# Residue replacements in a nanobody against MazF

The target was the mRNA interferase MazF from Fastidiosibacteraceae: MIKYLKNSGVYLANLNPNKGSEIGKKRPVIVLTHQSFLDNDISPIFICPLSTQSYDKNQILHVKITERDYLQQDSFALPEQCRSISMTRLEPTLITSITDKERQEIFSKLDLLIGFKENITNF

The starting nanobody, numbered sequentially rather than by an antibody scheme, was: QVQLVESVGGLVQPGDSLRLSCAASGPTSRKYLMAWFRQVPGKEREFVSHIAPDGRAVYADSVEGRFTISRDSAKRTVYLQMNTLAPEDTAAYYCAAVGLRASASDGDWDAYSWGQGTLVTVSS

The two are predicted to dock like this:
Amino acid sequence: MIKYLKNSGVYLANLNPNKGSEIGKKRPVIVLTHQSFLDNDISPIFICPLSTQSYDKNQILHVKITERDYLQQDSFALPEQCRSISMTRLEPTLITSITDKERQEIFSKLDLLIGFKENITNF
Amino acid sequence: QVQLVESVGGLVQPGDSLRLSCAASGPTSRKYLMAWFRQVPGKEREFVSHIAPDGRAVYADSVEGRFTISRDSAKRTVYLQMNTLAPEDTAAYYCAAVGLRASASDGDWDAYSWGQGTLVTVSS
Repeated sequence: MIKYLKNSGVYLANLNPNKGSEIGKKRPVIVLTHQSFLDNDISPIFICPLSTQSYDKNQILHVKITERDYLQQDSFALPEQCRSISMTRLEPTLITSITDKERQEIFSKLDLLIGFKENITNF
Repeated sequence: QVQLVESVGGLVQPGDSLRLSCAASGPTSRKYLMAWFRQVPGKEREFVSHIAPDGRAVYADSVEGRFTISRDSAKRTVYLQMNTLAPEDTAAYYCAAVGLRASASDGDWDAYSWGQGTLVTVSS
């Protein structure tokens, strides 16, 4: 079950315990780890959590993920909350997959956050 | 949200078969992945099988080849056919519907609507 994780797949994760400004709770996460690592059961995996809220200081980073498949509520990907987690935190059921456009937008926000593309830092 | 009612389980002998059913009621505007889980007292609830609206089924290794999940969309019912039952299959079986939504504004997300469970006992 878990050995069939999909890049761009959305799964329910238990992000407890958390500390400070780290987002916790049970919530959907997007698996961003490249498929070749997932296929070889390499852990931890890199994820982007979803939240129903986007009205904080970080909203410019957030990417809307509309409801689809078993994701029954519009939400926002939070690139500033991306982290590596053990795959044992995931419930194994694939809820949905994000589109290539959504994935590219998340990566663009991550590039901005870490300063990878120097031209972006002149916003 | 969706309400789930399992059929009555039972006491059976090793090698016997048993069929569980789970009837869903409530909101019909959404498609749900339907699942069976089981729980032995003192252990965590474990995945048994799930079936997508399109009929694609997945099984835990421990039951693959012996159990079959199916659904009847017209009756909004999911079934678990359990063949070649063994004492290790003794558990409370729970029906579940999978659909992620937040329980409150950015509260915990609920993945499952659960039935009340039904006991299956395979005598030793």

All structures and binding outcomes described here were computed, and none was measured.

## Round 1: R101E

Predicted affinity fell with R101E in the binder's CDR3. The arginine had only grazed target Q72 and Q73, yet the glutamate variant could not be placed confidently on the target. Such light contacts did not explain the loss, and the starting sequence remained the working design.

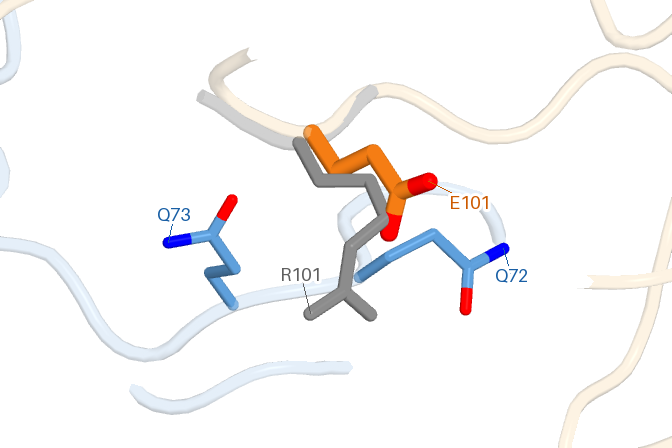
R101E is shown with target Q72 and Q73, with the old side chain gray, the new one orange and target residues blue. These views use one predicted model apiece and draw its polar contacts as dashes; the text goes by what most predictions agree on, which may be fewer bonds.

## Round 2: G99Q and G107Q

The CDR3 pair G99Q and G107Q was computed to be unfavorable. Binder G99 had lain at the edge of target Y70 and Q72, and G107 beside target K25 and K26. The variant had no reliable pose. The loop may have needed glycine's small size or flexibility, but neither replacement was tested alone.

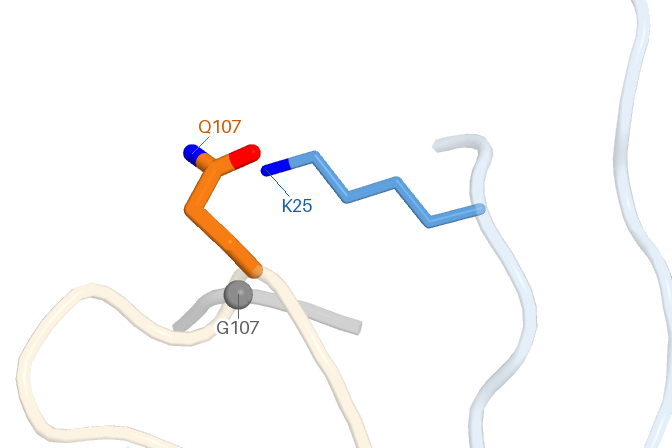
G107Q is shown beside target K25.

## Round 3: G99L and A102Y

Combining G99L with A102Y in CDR3 lowered predicted affinity. The backbone of binder A102 had hydrogen-bonded to target Q73, and no convincing complex emerged with the two larger side chains. Crowding was a plausible cause, at either position or both.

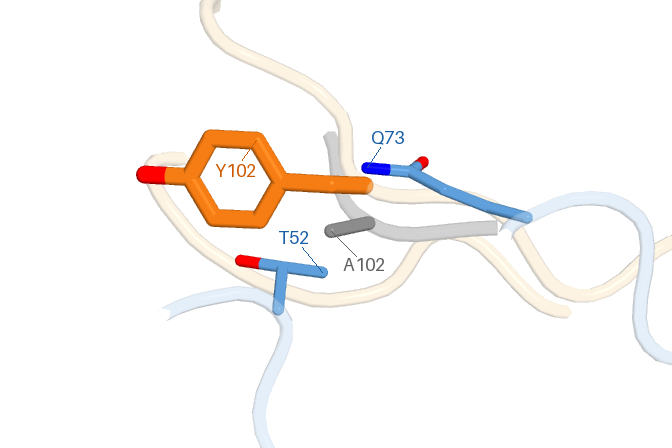
A102Y is shown with target T52 and Q73.

## Round 4: R30T and L100E

R30T in CDR1 together with L100E in CDR3 came out behind in the prediction. Binder R30 had rested against target Q72 and hydrogen-bonded to its backbone, while binder L100 had sat against the nonpolar target residues L12, P28 and I95. The variant's placement was uncertain. Burying a carboxylate in that patch would probably be costly, though losing the arginine could also have mattered.

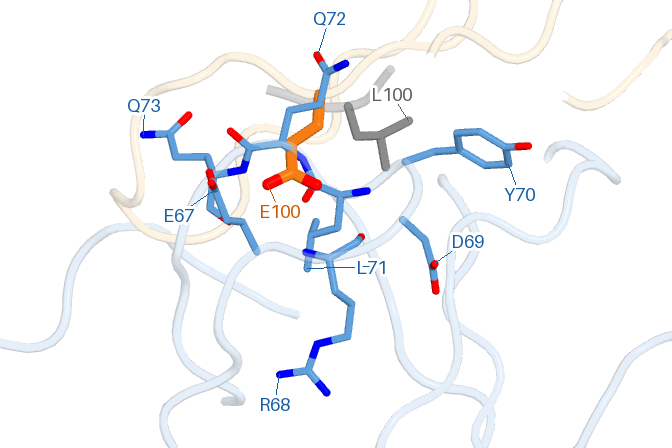
L100E is overlaid on the earlier design's pose, with target residues E67 through Q73.

## Round 5: L100V

Predicted affinity rose with L100V in CDR3, which entered the working design. Valine kept the backbone hydrogen bonds to target Y70 and Q72 and the contact with I95, but no longer reached L12 or P28 in this structure. Binder R101 gained packing against target Q73. The shorter, beta-branched side chain may have favored an extended backbone while staying nonpolar.

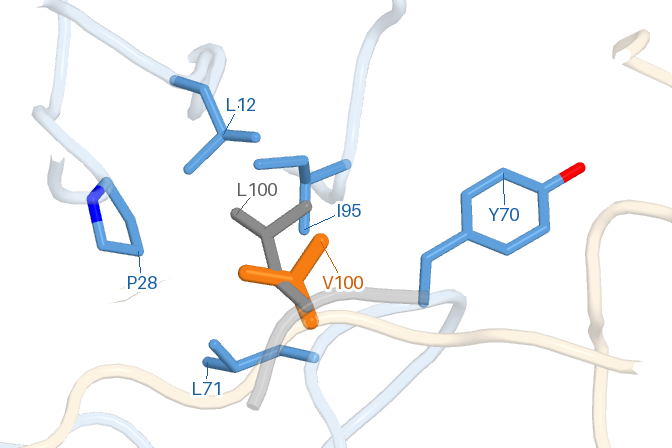
L100V is shown among target L12, P28, Y70, L71 and I95.

## Round 6: D108G

The CDR3 replacement D108G was computed to be favorable and was kept. The aspartate had formed a salt bridge with target K26 but also lay near the like charge of target E91. Glycine gave up both and only brushed target L12. Binder R56 gained a hydrogen bond to target T93, and V100 reached target P28. Relief of repulsion, or added loop freedom, may have outweighed the lost bridge.

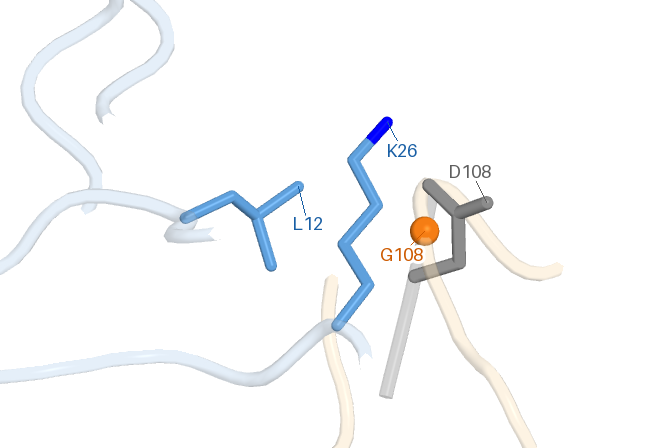
D108G is shown with target L12 and K26.

## Round 7: Y32R

With Y32R in CDR1, predicted affinity was lower. Both side chains made only marginal contact with target Y70. Elsewhere, binder R56 lost its contacts with target P92 and T93, while binder H50 gained a hydrogen bond to T93 and W109 reached target I95. These mixed changes offered no clear explanation.

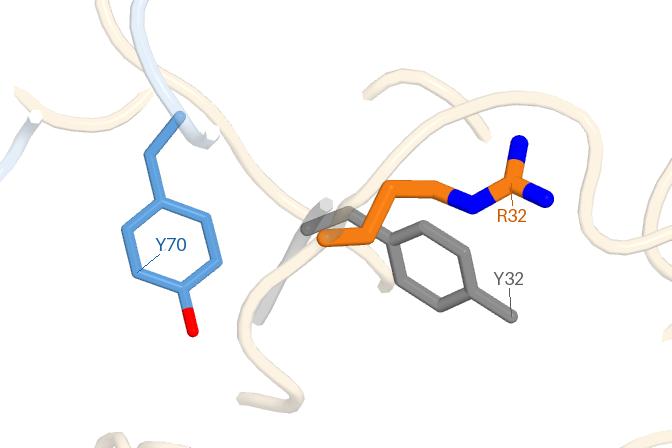
Y32R is shown beside target Y70.

## Round 8: Y32D

Y32D, at the same CDR1 position, left predicted affinity about the same and was not adopted. The aspartate had no persistent target contact. Binder L33, H50 and A52 gained contacts with target T93, possibly offsetting losses that included the salt bridge between binder K31 and target D69.

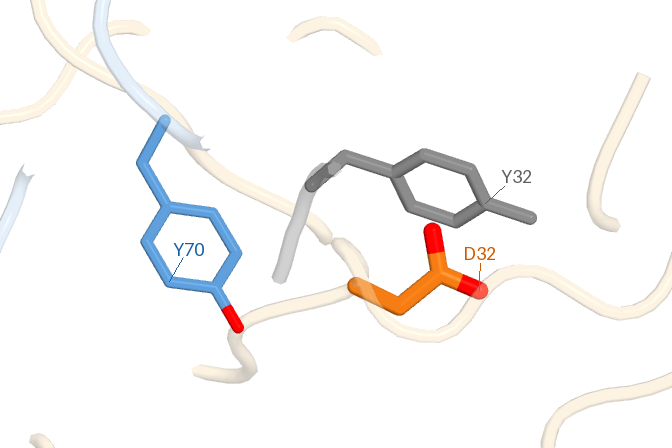
Y32D is shown beside target Y70.

## Round 9: Y32S and W109Y

Y32S in CDR1 with W109Y in CDR3 came out roughly level in the prediction, so the working design stood. Binder W109, initially against a surface that included target K26, R27 and P28, by now lay on L12, Y70 and T93 and hydrogen-bonded to E91. Tyrosine kept only the L12 and E91 contacts, while binder S32 stayed peripheral. New packing by binder L33, R56 and V58 may have compensated.

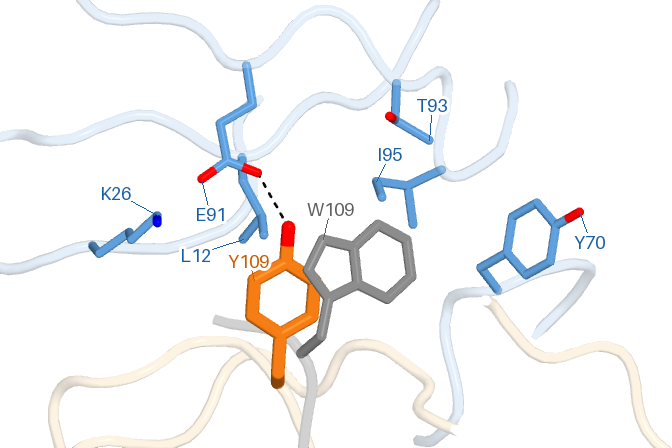
W109Y is shown with target L12, K26, Y70, E91, T93 and I95.

## Round 10: K31R

K31R in CDR1 came out ahead in the prediction and was carried forward. Lysine had lain against target D69 and Y70, forming a salt bridge with D69. Arginine instead paired with target E67, rested on R68 and D69, and hydrogen-bonded to the backbones of D69 and L71, while its own backbone bonded to Q72. Since the charge was unchanged, the gain probably reflected the guanidinium group's ability to donate hydrogen bonds in several directions.

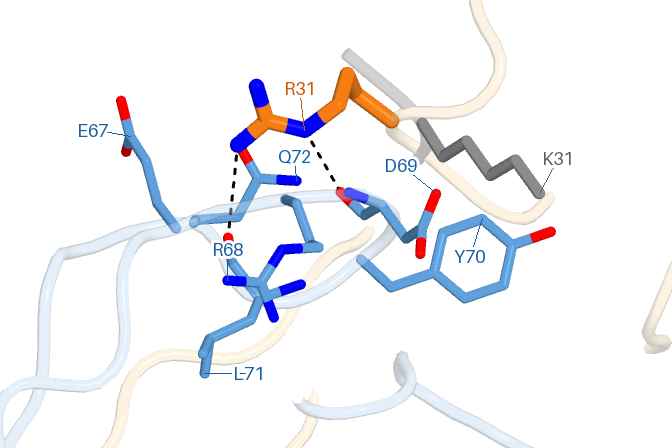
K31R is shown along target residues E67 through Q72.

## Round 11: S105D

Predicted affinity fell when S105D was introduced into CDR3. Serine had skimmed target K25, and aspartate formed no lasting contact despite that nearby positive charge. The contacts left this decline unexplained.

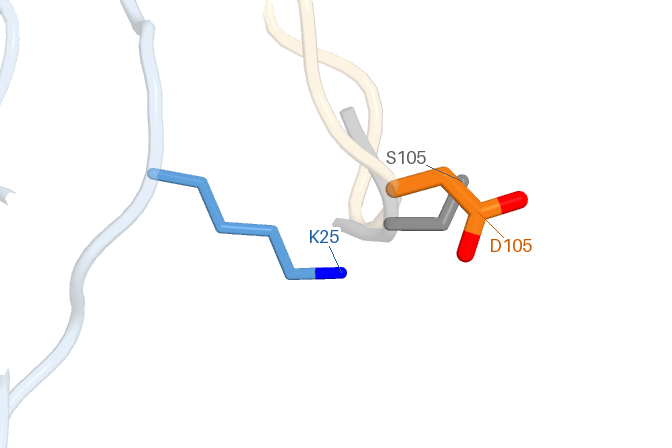
S105D is shown with target K25.

## Round 12: V100T

V100T in CDR3 was computed to be strongly unfavorable. Threonine preserved the backbone hydrogen bonds to target Y70 and Q72 and the contact with I95, but lost L12 and P28, both of which valine now touched. Binder R31 also switched its salt bridge from target E67 to D69. Threonine nearly matches valine in shape, so the likely problem was a hydroxyl facing a nonpolar patch.

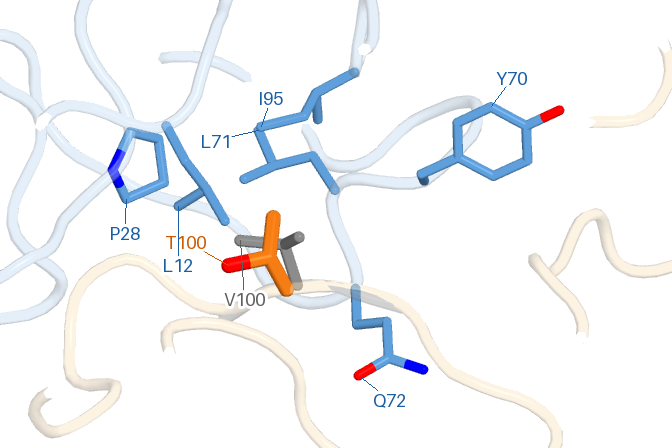
V100T is shown among target L12, P28, Y70, L71, Q72 and I95.

## Round 13: W109H

Predicted affinity was far lower with W109H in CDR3. Histidine retained the hydrogen bond to target E91 and the contact with L12, but lost tryptophan's packing against Y70, T93 and I95. Binder R31 again left target E67 for D69. The hydrogen bond apparently could not substitute for the broad indole surface.

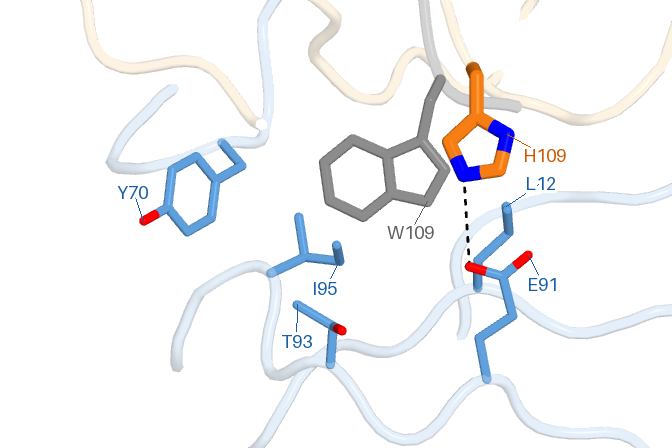
W109H is shown with target L12, Y70, E91, T93 and I95.

## Round 14: S29Y and P53D

S29Y in CDR1 and P53D in CDR2 together raised predicted affinity, and both joined the working design. Binder position 29 had no stable target contact before or after. D53 made a backbone hydrogen bond to target Y70, which proline had scarcely touched, perhaps because replacing proline frees a backbone NH. Binder Y32, L33 and D106 gained contacts with target Q72, T93 and K26, respectively. Neither replacement could be credited alone.

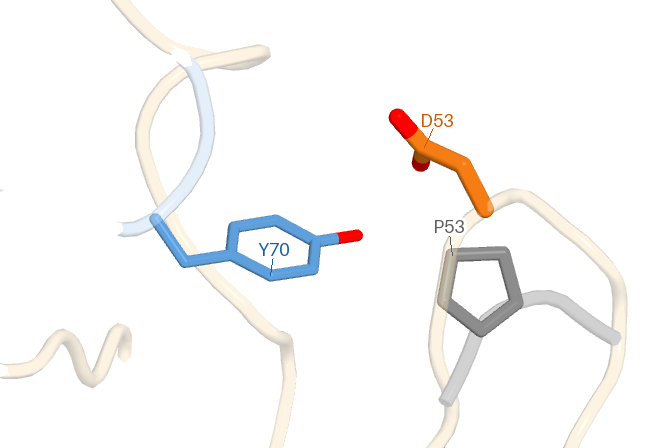
P53D is shown beside target Y70.

## Round 15: R31I

R31I in CDR1 came out far behind in the prediction. Arginine had been hydrogen-bonding to the backbones of target D69 and L71, which an isoleucine side chain cannot do, and the variant yielded no trustworthy pose. The salt bridge to target E67 was already absent, suggesting that those hydrogen bonds were arginine's more important contribution.

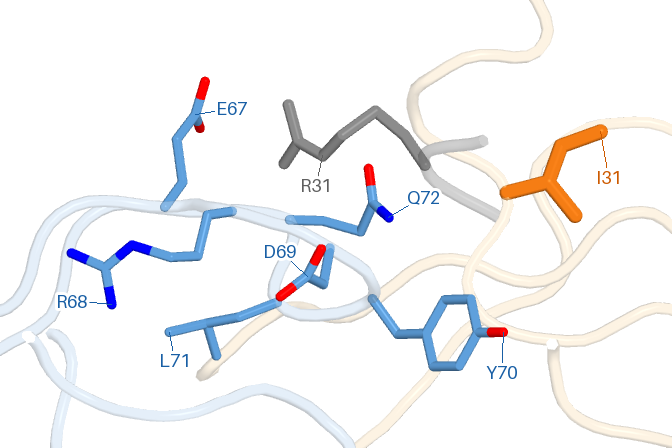
R31I is overlaid on the earlier design's pose, with target residues E67 through Q72.

## Round 16: S105E

Predicted affinity was essentially unchanged by S105E in CDR3, which was not retained. Glutamate made only glancing contact with target K25 and K26. As with aspartate, placing an acid near these lysines produced no salt bridge.

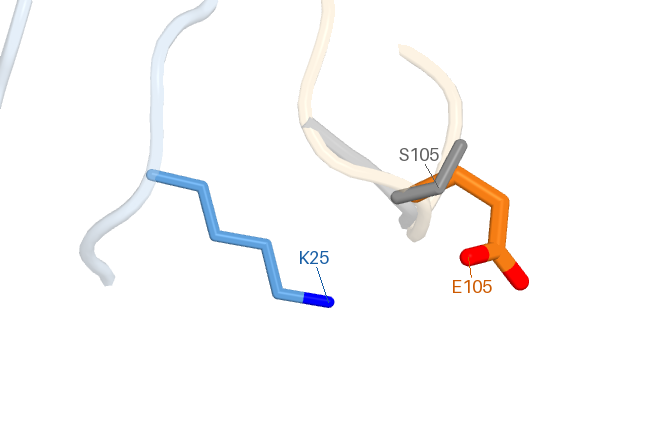
S105E is shown with target K25.

## Round 17: W109Y

On its own, W109Y in CDR3 was computed to be unfavorable. Tyrosine kept the contact with target L12 and the hydrogen bond to E91 but lost Y70, T93 and I95, again suggesting that a single ring covered too little surface. The level result in round 9 had involved both Y32S and an earlier working design, and either could have accounted for the difference.

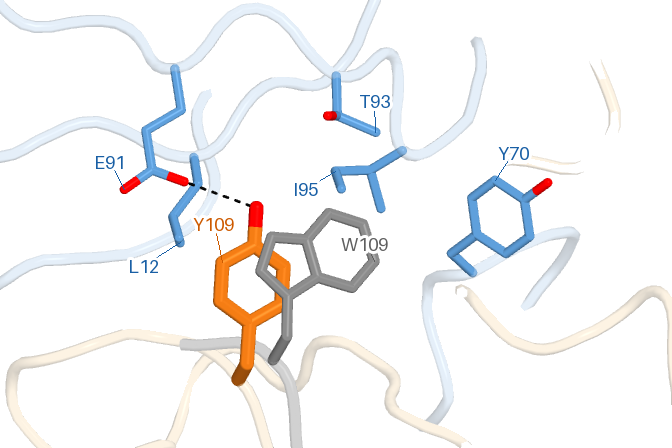
W109Y is shown with target L12, Y70, E91, T93 and I95.

## The final design and what the target wants

The best design came from round 14 and carried S29Y, K31R, P53D, L100V and D108G. Its modelled interface was confident, and its predicted affinity was far higher than that of the starting nanobody.

Its sequence was: QVQLVESVGGLVQPGDSLRLSCAASGPTYRRYLMAWFRQVPGKEREFVSHIADDGRAVYADSVEGRFTISRDSAKRTVYLQMNTLAPEDTAAYYCAAVGVRASASDGGWDAYSWGQGTLVTVSS

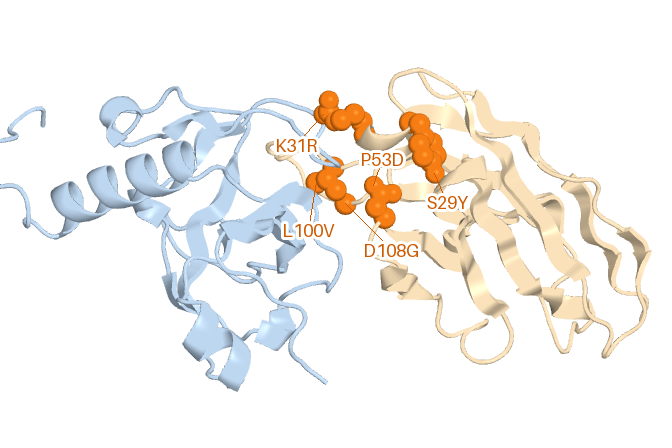
The final complex is shown with the target pale blue, the binder pale orange and side chains that differ from the start as orange spheres.

The predictions favored three main binder anchors. Position 31 did best with arginine, donating hydrogen bonds to the backbone of target D69 and L71. Position 100 did best with a compact, nonpolar valine against target L12, P28 and I95, its backbone paired with Y70 and Q72. Position 109 favored tryptophan, spanning target L12, Y70, T93 and I95 while hydrogen-bonding to E91.

Around these anchors, the predictions preferred glycine to aspartate at binder position 108 and favored Y29 and D53 as a pair. They disfavored isoleucine at 31, a polar side chain at 100 and a smaller ring introduced alone at 109. They also argued against Y32R, R101E, S105D and the paired enlargements of binder G99 with A102 or G107.